# Fitting a nanobody to a helical patch on an anti-sigma factor antagonist

Leucine, isoleucine and valine offer a binder plenty of hydrophobic surface but no side-chain hydrogen bonds to steer by. The site considered here, on an anti-sigma factor antagonist from an unclassified Streptomyces, mixes these residues with arginines and a few other polar groups across helices and a short loop. A binder has to cover the greasy parts without leaving polar atoms buried and unpaired.

Target sequence, possibly one domain of the protein: MAKKETKGTDQAVQAGLLSVVTTVDAGIRVVSPTGEIDQQTSEPLRQALDATAPPGPRVVADMSGVSFMDSTGINILIAAHRDLAEAGGWLRLAAPTGPVLHTIRLVGIDTVIDCHDTLRQALNT

Starting nanobody (VHH): EVQLVESGGGVVQPGGSLRLSCVASRIKVSESGTAWYRQTPGNQRDWLATILLFGEPLYADSVKGRFTVSRDNAKNTVYLQMNSLRPEDTALYYCRDSLDDYWGQGTLVTVSS

In silico complex, binder last:
């Protein structure tokens, strides 16, 4: 498919916007944010990770489209991890890259929340 | 070279308490997360607790309510307070910086009558 030319950033298409797509793979909710996660953008992510949402409390957050994440994003992931575990499920992270991966490791989130290099690995664990 | 040294292990009766220490050199415990693991022979290391970069503690369900992780930045030390110890807590205990792949020798905890 011809690439839409937006280099993602330059359209300056509301660089603070976050879009979140949710799909289902064999009973697992795959939550795929794209863009930057911060206090202003984060509500769609929080809602998509809600432990009561269908089909159930097993969730992979596909981080491959996340270009930036601050402490708001970290706190959302921690809360989702706790809530999903309390509901009998789990949260896994897939494919964080660049500065987002560095932040995850520096904070220590990947010692708590399973983090996989690819979406496929996160789904097949 | 980054070095984390575990200590405080020993032999204790069921129901007893121990406090483990993880003293860091070459890194500051205030600048990354620190995690505690344990290992029994023939098994993989099990995650127990992490104190995150910003100081929030998180625990595995198996130890929640009995173990407390904490950090003293002035002493460059992370602690694991272990209460209500059970025989199944017998293991070699390790701490680890969240960015580093180093595993030290650990400190042995034995819980037996």
């Amino acid at each position: 498919m011809a690439k839409k030319e937006t280099k993602g950033t330059d359209q300056a298409v509301q660089a603070g916007l976050l879009s979140v797509v949710t799909t289902v793979d064999a009973g697992i909710r795959v939550v795929s944010p794209t863009g930057e996660i911060d206090q202003q953008t984060s509500e769609p992510l929080r809602q998509a990770l809600d432990a009561t949402a269908p089909p159930g409390p097993r969730v992979v957050a596909d981080m491959s489209g996340v270009s930036f994440m601050d402490s708001t994003g970290i706190n959302i992931l921690i809360a989702a991890h706790r809530d999903l575990a309390e509901a009998g499920g789990w949260l896994r992270l897939a494919a964080p890259t660049g500065p987002v991966l560095h932040t995850i490791r520096l904070v220590g989130i990947d010692t708590v929340i399973d983090c996989h290099d690819t979406l496929r690995q996160a789904l097949n664990t | 070279e980054v070095q984390l040294v575990e200590s405080g292990g020993g032999v204790v009766q069921p129901g007893g308490s121990l406090r483990l220490s993880c003293v860091a050199s070459r890194i500051k415990v205030s600048e990354s997360g620190t995690a505690w693991y344990r290992q029994t022979p023939g098994n993989q290391r099990d995650w127990l607790a992490t104190i995150l970069l910003f100081g929030e503690p998180l625990y595995a369900d198996s130890v929640k309510g009995r173990f407390t992780v904490s950090r003293d930045n002035a002493k460059n030390t992370v602690y694991l307070q272990m209460n209500s110890l059970r025989p199944e807590d017998t293991a070699l205990y390790y701490c680890r910086d969240s960015l580093d792949d180093y595993w030290g020798q650990g400190t042995l905890v034995t819980v037996s009558s």

Numbering is sequential along each chain and follows no antibody scheme. All structures and binding outcomes here are computed, with no affinity measurements behind them.

In the starting model, the binder's Gly33 (CDR1) and Leu53 (CDR2) make backbone hydrogen bonds with target Leu106 and Val107, respectively. The binder's Ala35, Trp47, Thr50 and Leu58 gather around target Thr111 and Val112, and its Glu56 forms a salt bridge with target Arg82. CDR3 meets target Arg105 and Leu106. Each round makes substitutions in the running best, initially this nanobody, and is compared with it.

## CDR2 and its neighbours around target Val107

Round 1 combines p.Leu52Ile + p.Ser98Arg, and predicted affinity falls sharply. In the running best, CDR2's Leu52 rests on target Val107, Gly108 and Ile109, while CDR3's Ser98 hydrogen-bonds to the backbone of target Arg105 and Leu106. The variant has no reliable pose, so its contacts are unknown. A long cation beside target Arg105 could be unwelcome, but this pair cannot separate that effect from the reshaping at binder position 52.

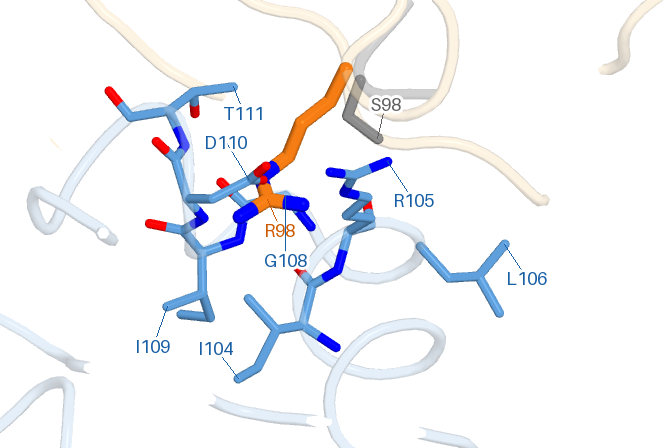
The p.Ser98Arg substitution, overlaid on the earlier pose near target Arg105, Leu106 and Asp110, with the old side chain gray, the new one orange and target residues blue. Dashes in these pictures mark polar contacts in a single prediction; the text follows the consensus of the predictions, so the two can differ.

Round 2, p.Leu53Ile, is predicted to weaken binding. Like the leucine, the isoleucine lies against target Leu106 and Val107 and makes the backbone hydrogen bond with Val107. The contacts therefore don't explain the loss, though branching next to the backbone may suit this stretch of CDR2 less well.

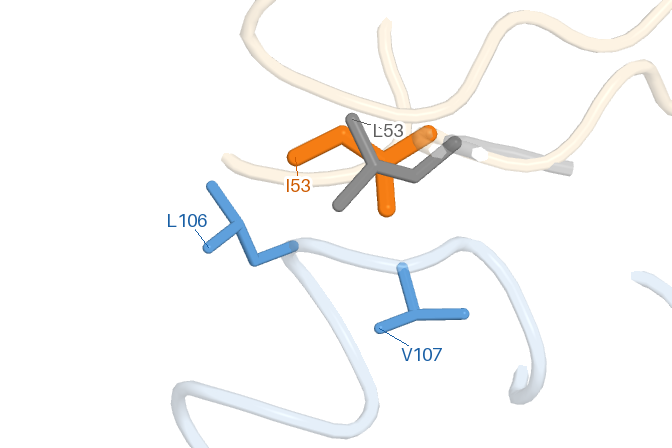
The p.Leu53Ile substitution beside target Leu106 and Val107.

With p.Ala35Val + p.Leu52Tyr in round 3, computed binding goes down steeply. The binder's Ala35 normally sets its methyl group against target Thr111, and Leu52 covers the loop around target Gly108. Both replacements are bigger, and no convincing complex emerges. Crowding is plausible at either position.

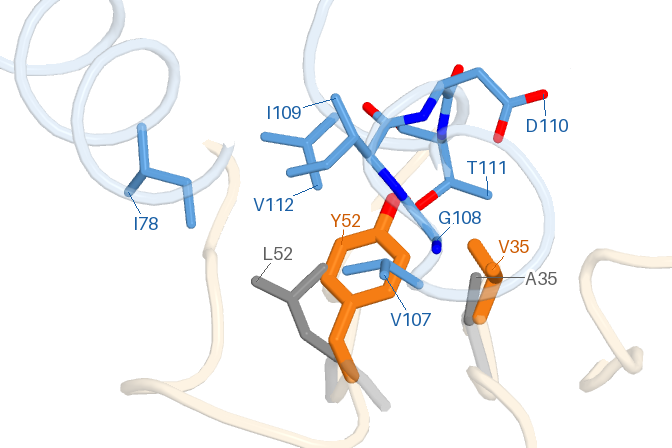
The p.Ala35Val + p.Leu52Tyr variant laid onto the earlier pose, with target Ile78 and Val107 through Val112.

Round 4 brings p.Phe54Tyr + p.Ser98Asn, which is predicted to impair binding. The nanobody also docks differently. CDR2's Phe54 only grazes target Val107, whereas Tyr54 lies on target Thr125, and Asn98 trades the serine's bonds for a backbone hydrogen bond with target Arg120. These contacts belong to another pose, so they say little about how either residue would fit the original site.

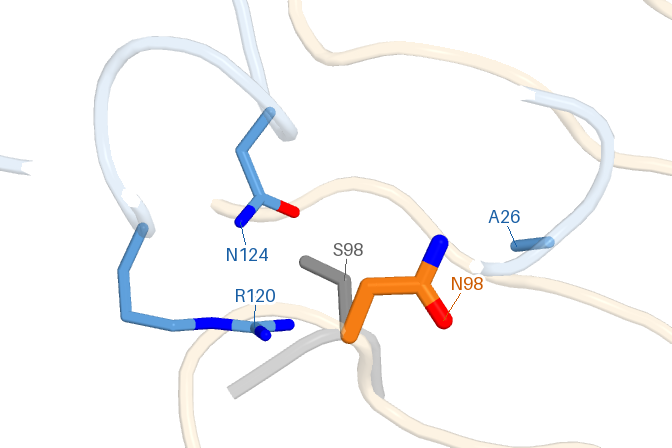
The p.Ser98Asn substitution near target Ala26, Arg120 and Asn124, with the old binder laid onto the new pose.

## CDR1 along target Leu106 and Thr111

In round 5, p.Ser32Ala leaves predicted affinity essentially unchanged. Serine and alanine both just brush target Leu106, which suggests that the hydroxyl contributes little. The running best keeps its serine.

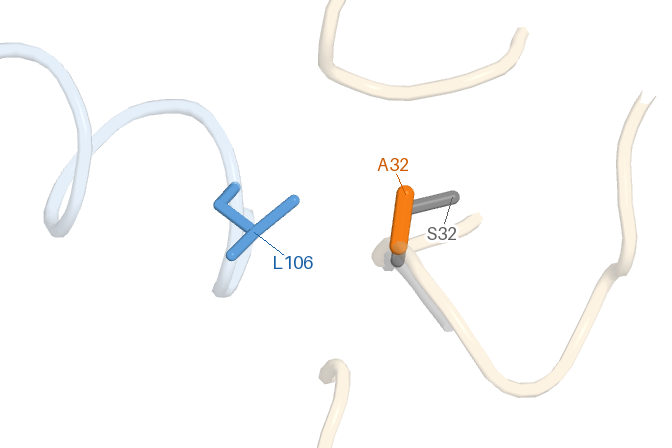
The p.Ser32Ala substitution next to target Leu106.

Round 6 pairs p.Glu31Pro + p.Gly33Ala, and the nanobody is much less likely to bind, by the model. Binder position 31 stays in marginal contact with target Leu106, and Ala33 retains the glycine's backbone hydrogen bond to that residue. Nothing in the contacts accounts for the drop. Both substitutions restrict the shapes a backbone can take, so strain in CDR1 is one possibility.

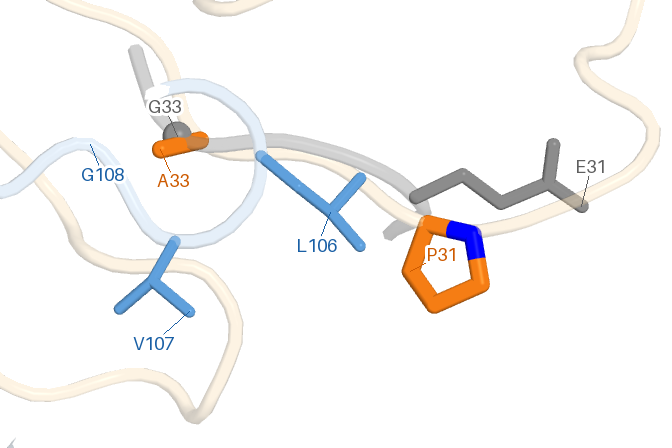
The p.Glu31Pro + p.Gly33Ala pair alongside target Leu106, Val107 and Gly108.

Round 7 tests p.Ala35Asn alone and is predicted to weaken binding severely. The alanine's contact with target Thr111 gives way to a model with no dependable pose. Asparagine is larger and needs hydrogen-bond partners, and a space suited to a methyl group may provide neither room nor partners. A size limit would also fit the valine result in round 3.

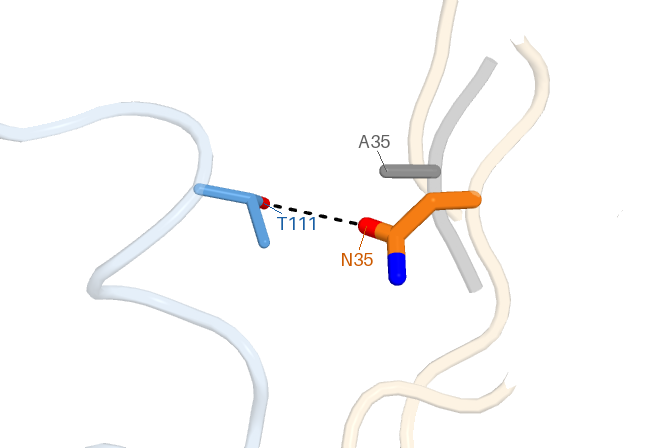
The p.Ala35Asn substitution with target Thr111.

For p.Glu31Gln + p.Ser32Asp in round 8, predicted affinity drops a long way. Both original residues have only glancing contact with target Leu106, yet the variant cannot be placed with confidence. Moving a negative charge one position along might disturb CDR1 or bring it too near that hydrophobic side chain. The light starting contacts offer no firm explanation.

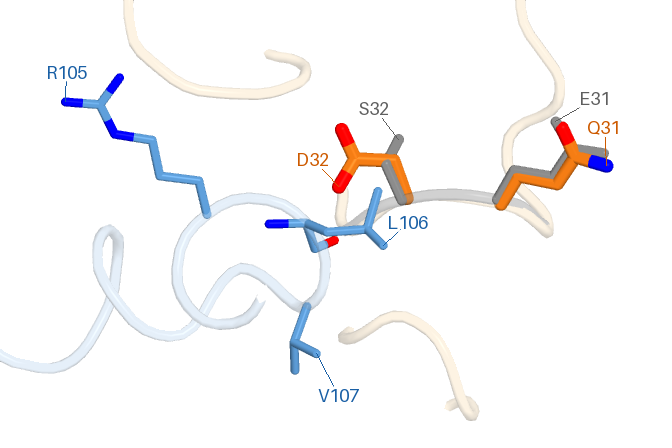
The p.Glu31Gln + p.Ser32Asp variant superimposed on the earlier pose, near target Arg105, Leu106 and Val107.

## The base of CDR2, from target Gly108 to Val112

Round 9, p.Leu52Val + p.Ser98Pro, is predicted to impair binding heavily. The pose shifts, and the shorter Val52 merely skims target Leu106, leaving the leucine's former partners behind. Pro98 leans on target Leu106 but has no hydroxyl or backbone NH to donate to the target's main chain. Either substitution could be responsible.

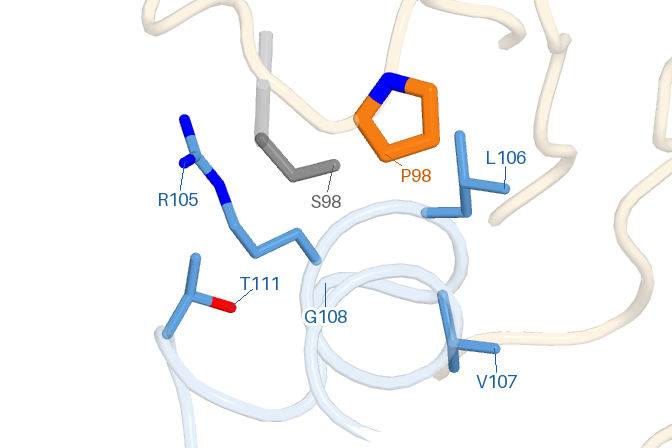
The p.Ser98Pro substitution with target Arg105 through Gly108 and Thr111.

Round 10 takes p.Leu52Ile by itself, and computed binding goes far down. Isoleucine keeps target Val107 but loses Gly108 and Ile109. The binder's Phe54 picks up target Ser71 and Val107, while the salt bridge from its Glu56 to target Arg82 disappears. Leucine and isoleucine are isomers, so the likely issue is where the side chain branches. This substitution could by itself account for the loss in round 1.

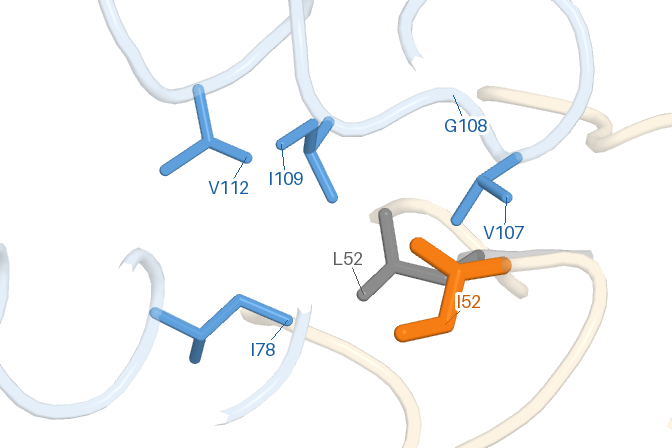
The p.Leu52Ile substitution among target Ile78, Val107, Gly108, Ile109 and Val112.

In round 11, p.Thr50Ser makes the nanobody far less likely to bind, by the model. Serine preserves the hydrogen bond to target Thr111 but lacks the threonine's contact with target Val112. The position appears to need both halves of threonine: a hydroxyl for the polar partner and a methyl for the hydrophobic one.

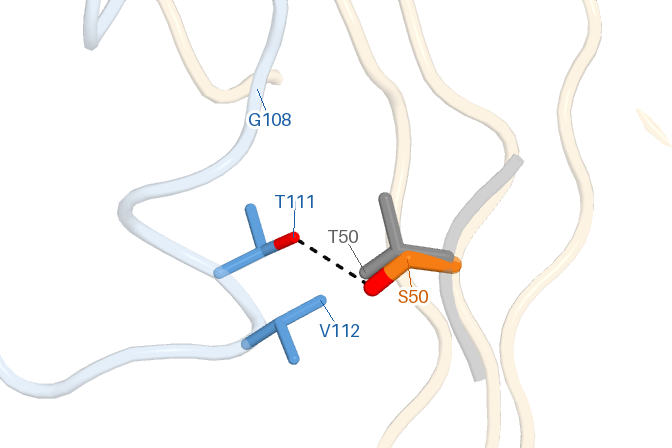
The p.Thr50Ser substitution near target Gly108, Thr111 and Val112.

Round 12 introduces p.Leu52Phe, and predicted affinity falls substantially. The ring keeps target Val107, Gly108 and Ile109 and also reaches Ile78 and Val112, so lost contact is not the explanation. A rigid ring may touch more while fitting less comfortably. Taken with the isoleucine, valine and tyrosine variants, this suggests a space closely matched to leucine's shape.

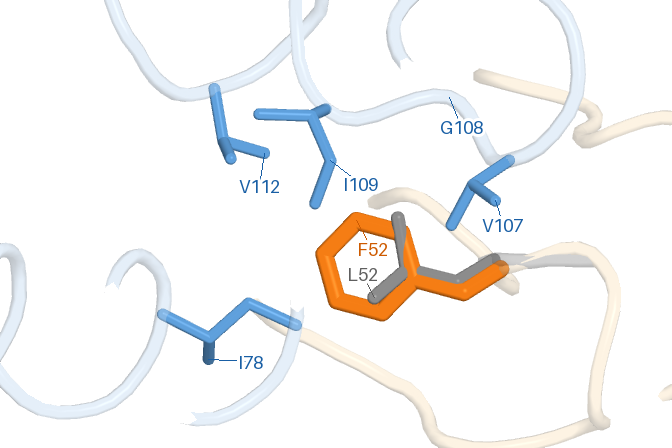
The p.Leu52Phe substitution surrounded by target Ile78, Val107, Gly108, Ile109 and Val112.

## The flanks, at target Leu106 and Val112

Round 13 joins p.Gly33Tyr + p.Leu58Tyr and is predicted to weaken binding greatly. Before the change, the binder's Gly33 bonds to the backbone of target Leu106 and its Leu58 sits on target Val112. Afterwards there is no trustworthy pose. A large ring could obstruct the close backbone approach in CDR1, but the two tyrosines cannot be judged separately.

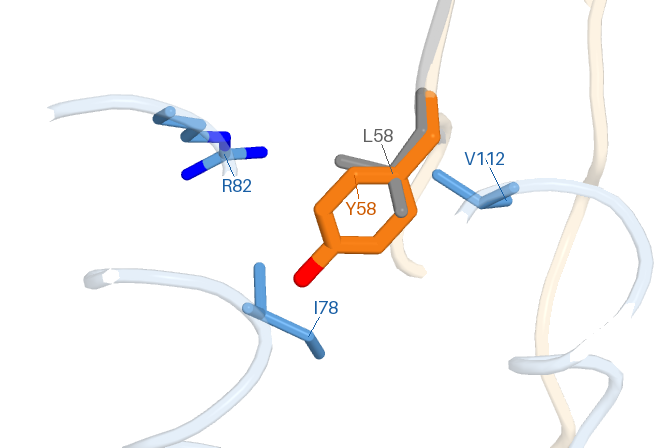
The p.Leu58Tyr substitution placed on the earlier pose, near target Ile78, Arg82 and Val112.

Computed binding also goes down sharply in round 14, with p.Gly33Ser + p.Leu99Ile. CDR3's Leu99 ordinarily lies across target Arg105 and Leu106, but this variant yields no credible arrangement to compare. Alanine, tyrosine and serine at binder position 33 all appear in much poorer designs, consistent with a need for glycine. Each comes with a second substitution, so that remains an inference.

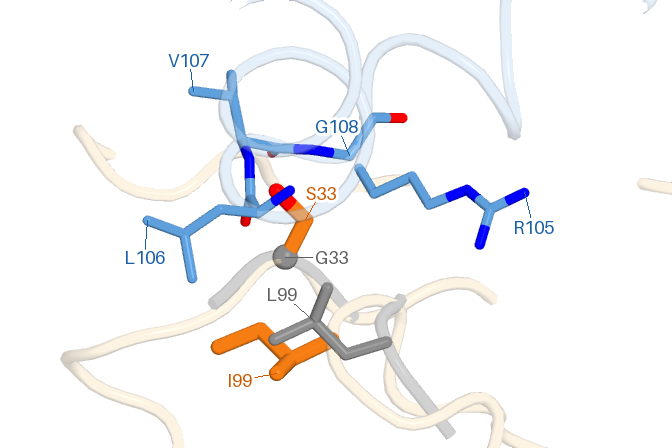
The p.Gly33Ser + p.Leu99Ile variant overlaid on the earlier pose, with target Arg105 through Gly108.

Round 15, p.Leu99Trp, is predicted to impair binding. The indole holds on to target Arg105 and reaches His102 but leaves Leu106, while the binder's Ser98 gains packing against target Arg105. Giving up a leucine-to-leucine contact for more polar neighbours may be a poor exchange.

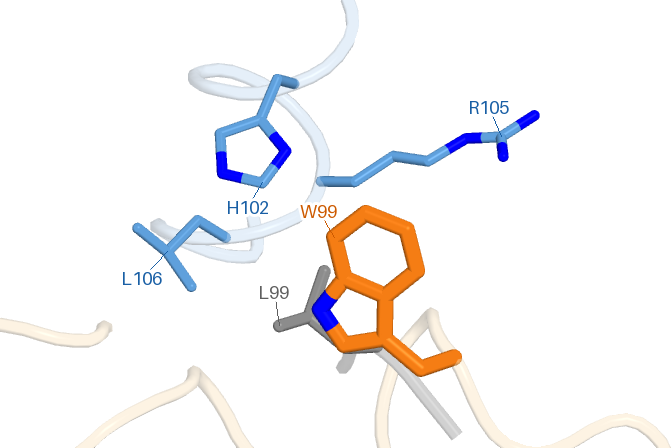
The p.Leu99Trp substitution beside target His102, Arg105 and Leu106.

## CDR2 against the helical face at target Ile74, Ile78 and Arg82

Round 16 combines p.Leu58Phe + p.Asp100Tyr, and predicted affinity rises. Where Leu58 reaches only target Val112, Phe58 also covers Ile78 and Arg82, a reasonable setting for a ring among aliphatic carbons and an arginine. The binder's Phe54 settles onto target Val107, and its framework Trp47 loses target Val112. Neither aspartate nor tyrosine at CDR3 position 100 has a stable target contact, so any effect there is probably indirect. The gain belongs to the pair, and both substitutions enter the running best.

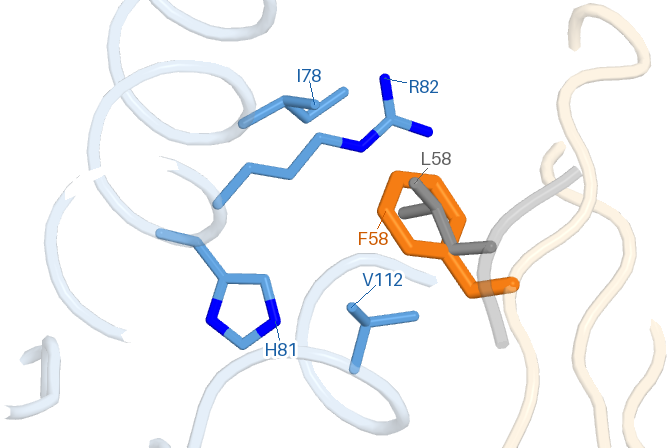
The p.Leu58Phe substitution with target Ile78, His81, Arg82 and Val112.

Round 17 adds p.Phe54Trp, which is predicted to strengthen binding. Tryptophan keeps the contact with target Val107 and extends to target Ile74. The longer ring system seems to bridge hydrophobic side chains that phenylalanine does not span. This gain comes from a single substitution, and Trp54 is carried forward.

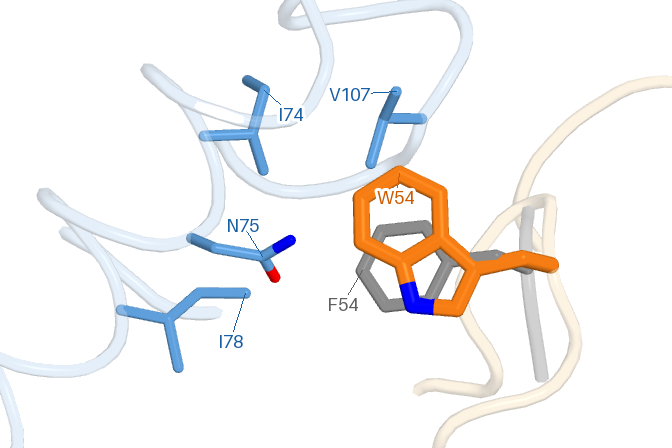
The p.Phe54Trp substitution near target Ile74, Asn75, Ile78 and Val107.

In round 18, the reversion p.Phe58Leu leaves computed binding about level. Leucine gives up target Ile78 and Arg82, and the binder's Glu56 loses its salt bridge, but its Trp47 regains target Val112. The two arrangements may roughly compensate for each other. Phe58 is thus dispensable in this background, which cautions against crediting it for round 16. The running best retains it.

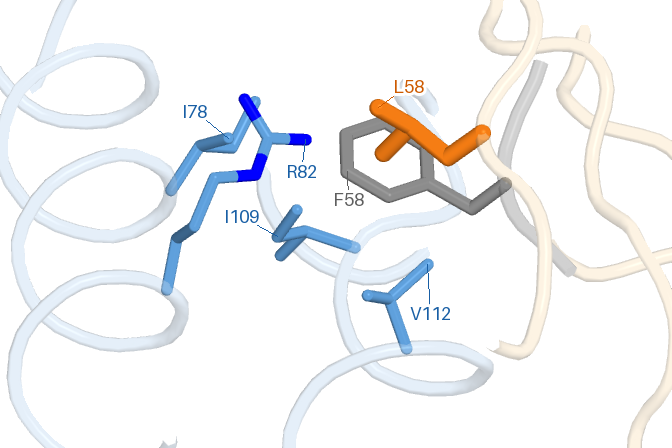
The p.Phe58Leu substitution with target Ile78, Arg82, Ile109 and Val112.

Round 19, p.Ser32Thr + p.Trp54Leu, is predicted to weaken binding drastically. Thr32 only brushes target Arg105 and Leu106, much as serine brushes Leu106. Leu54 keeps no lasting hold on the target, so the bridge between target Ile74 and Val107 is gone. That loss is the more obvious suspect and agrees with round 17, although the threonine may contribute.

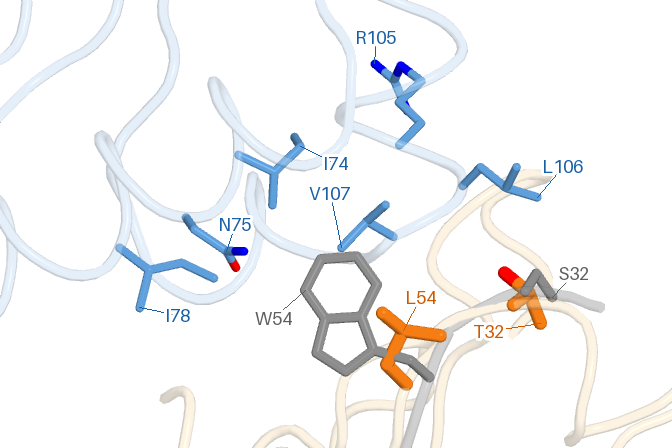
The p.Ser32Thr + p.Trp54Leu pair with target Ile74, Asn75, Ile78, Arg105, Leu106 and Val107.

## What this target wants from a binder

The overall best is the round 17 design, carrying p.Phe54Trp + p.Leu58Phe + p.Asp100Tyr. Its interface is modelled with confidence, and it is predicted to bind far better than the starting nanobody.

Its sequence: EVQLVESGGGVVQPGGSLRLSCVASRIKVSESGTAWYRQTPGNQRDWLATILLWGEPFYADSVKGRFTVSRDNAKNTVYLQMNSLRPEDTALYYCRDSLYDYWGQGTLVTVSS

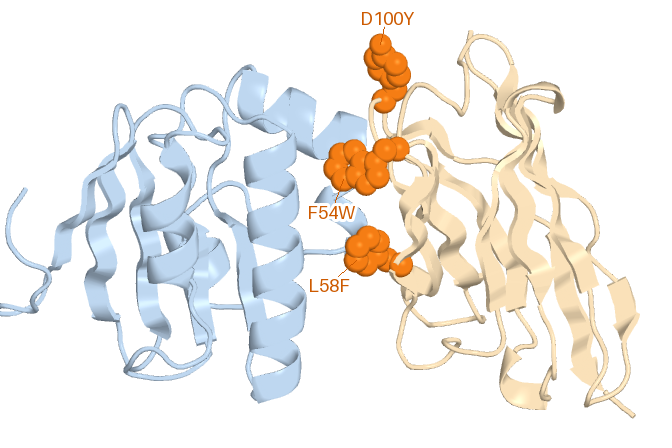
The whole final complex, with the target pale blue, the binder pale orange and the side chains that differ from the start as orange spheres.

The predictions favor a close fit along target Arg105 through Val112. The binder's Gly33 and Leu53 pair with the backbone of target Leu106 and Val107, and its Leu52 lies over target Val107, Gly108 and Ile109. A small Ala35 suits target Thr111, while Thr50 supplies a hydroxyl for that residue and a methyl for target Val112. In CDR3, Ser98 bonds to the backbone of target Arg105, and Leu99 covers target His102, Arg105 and Leu106.

Extra bulk is favored at binder position 54, where tryptophan spans target Ile74 and Val107. Position 58 accepts leucine or phenylalanine against target Val112. Tyr100 belongs to the improved design without a demonstrated role, and Glu56's salt bridge to target Arg82 can be lost with little predicted change.

In the binder, the predictions argue against isoleucine at 52 or 53, aromatic rings at 52, tryptophan at 99, serine at 50 and larger residues at 35. Gly33 and Ser98 are also best kept, though that evidence comes only from paired substitutions. At the centre of this site, matching side-chain shape appears to matter more than touching additional target residues.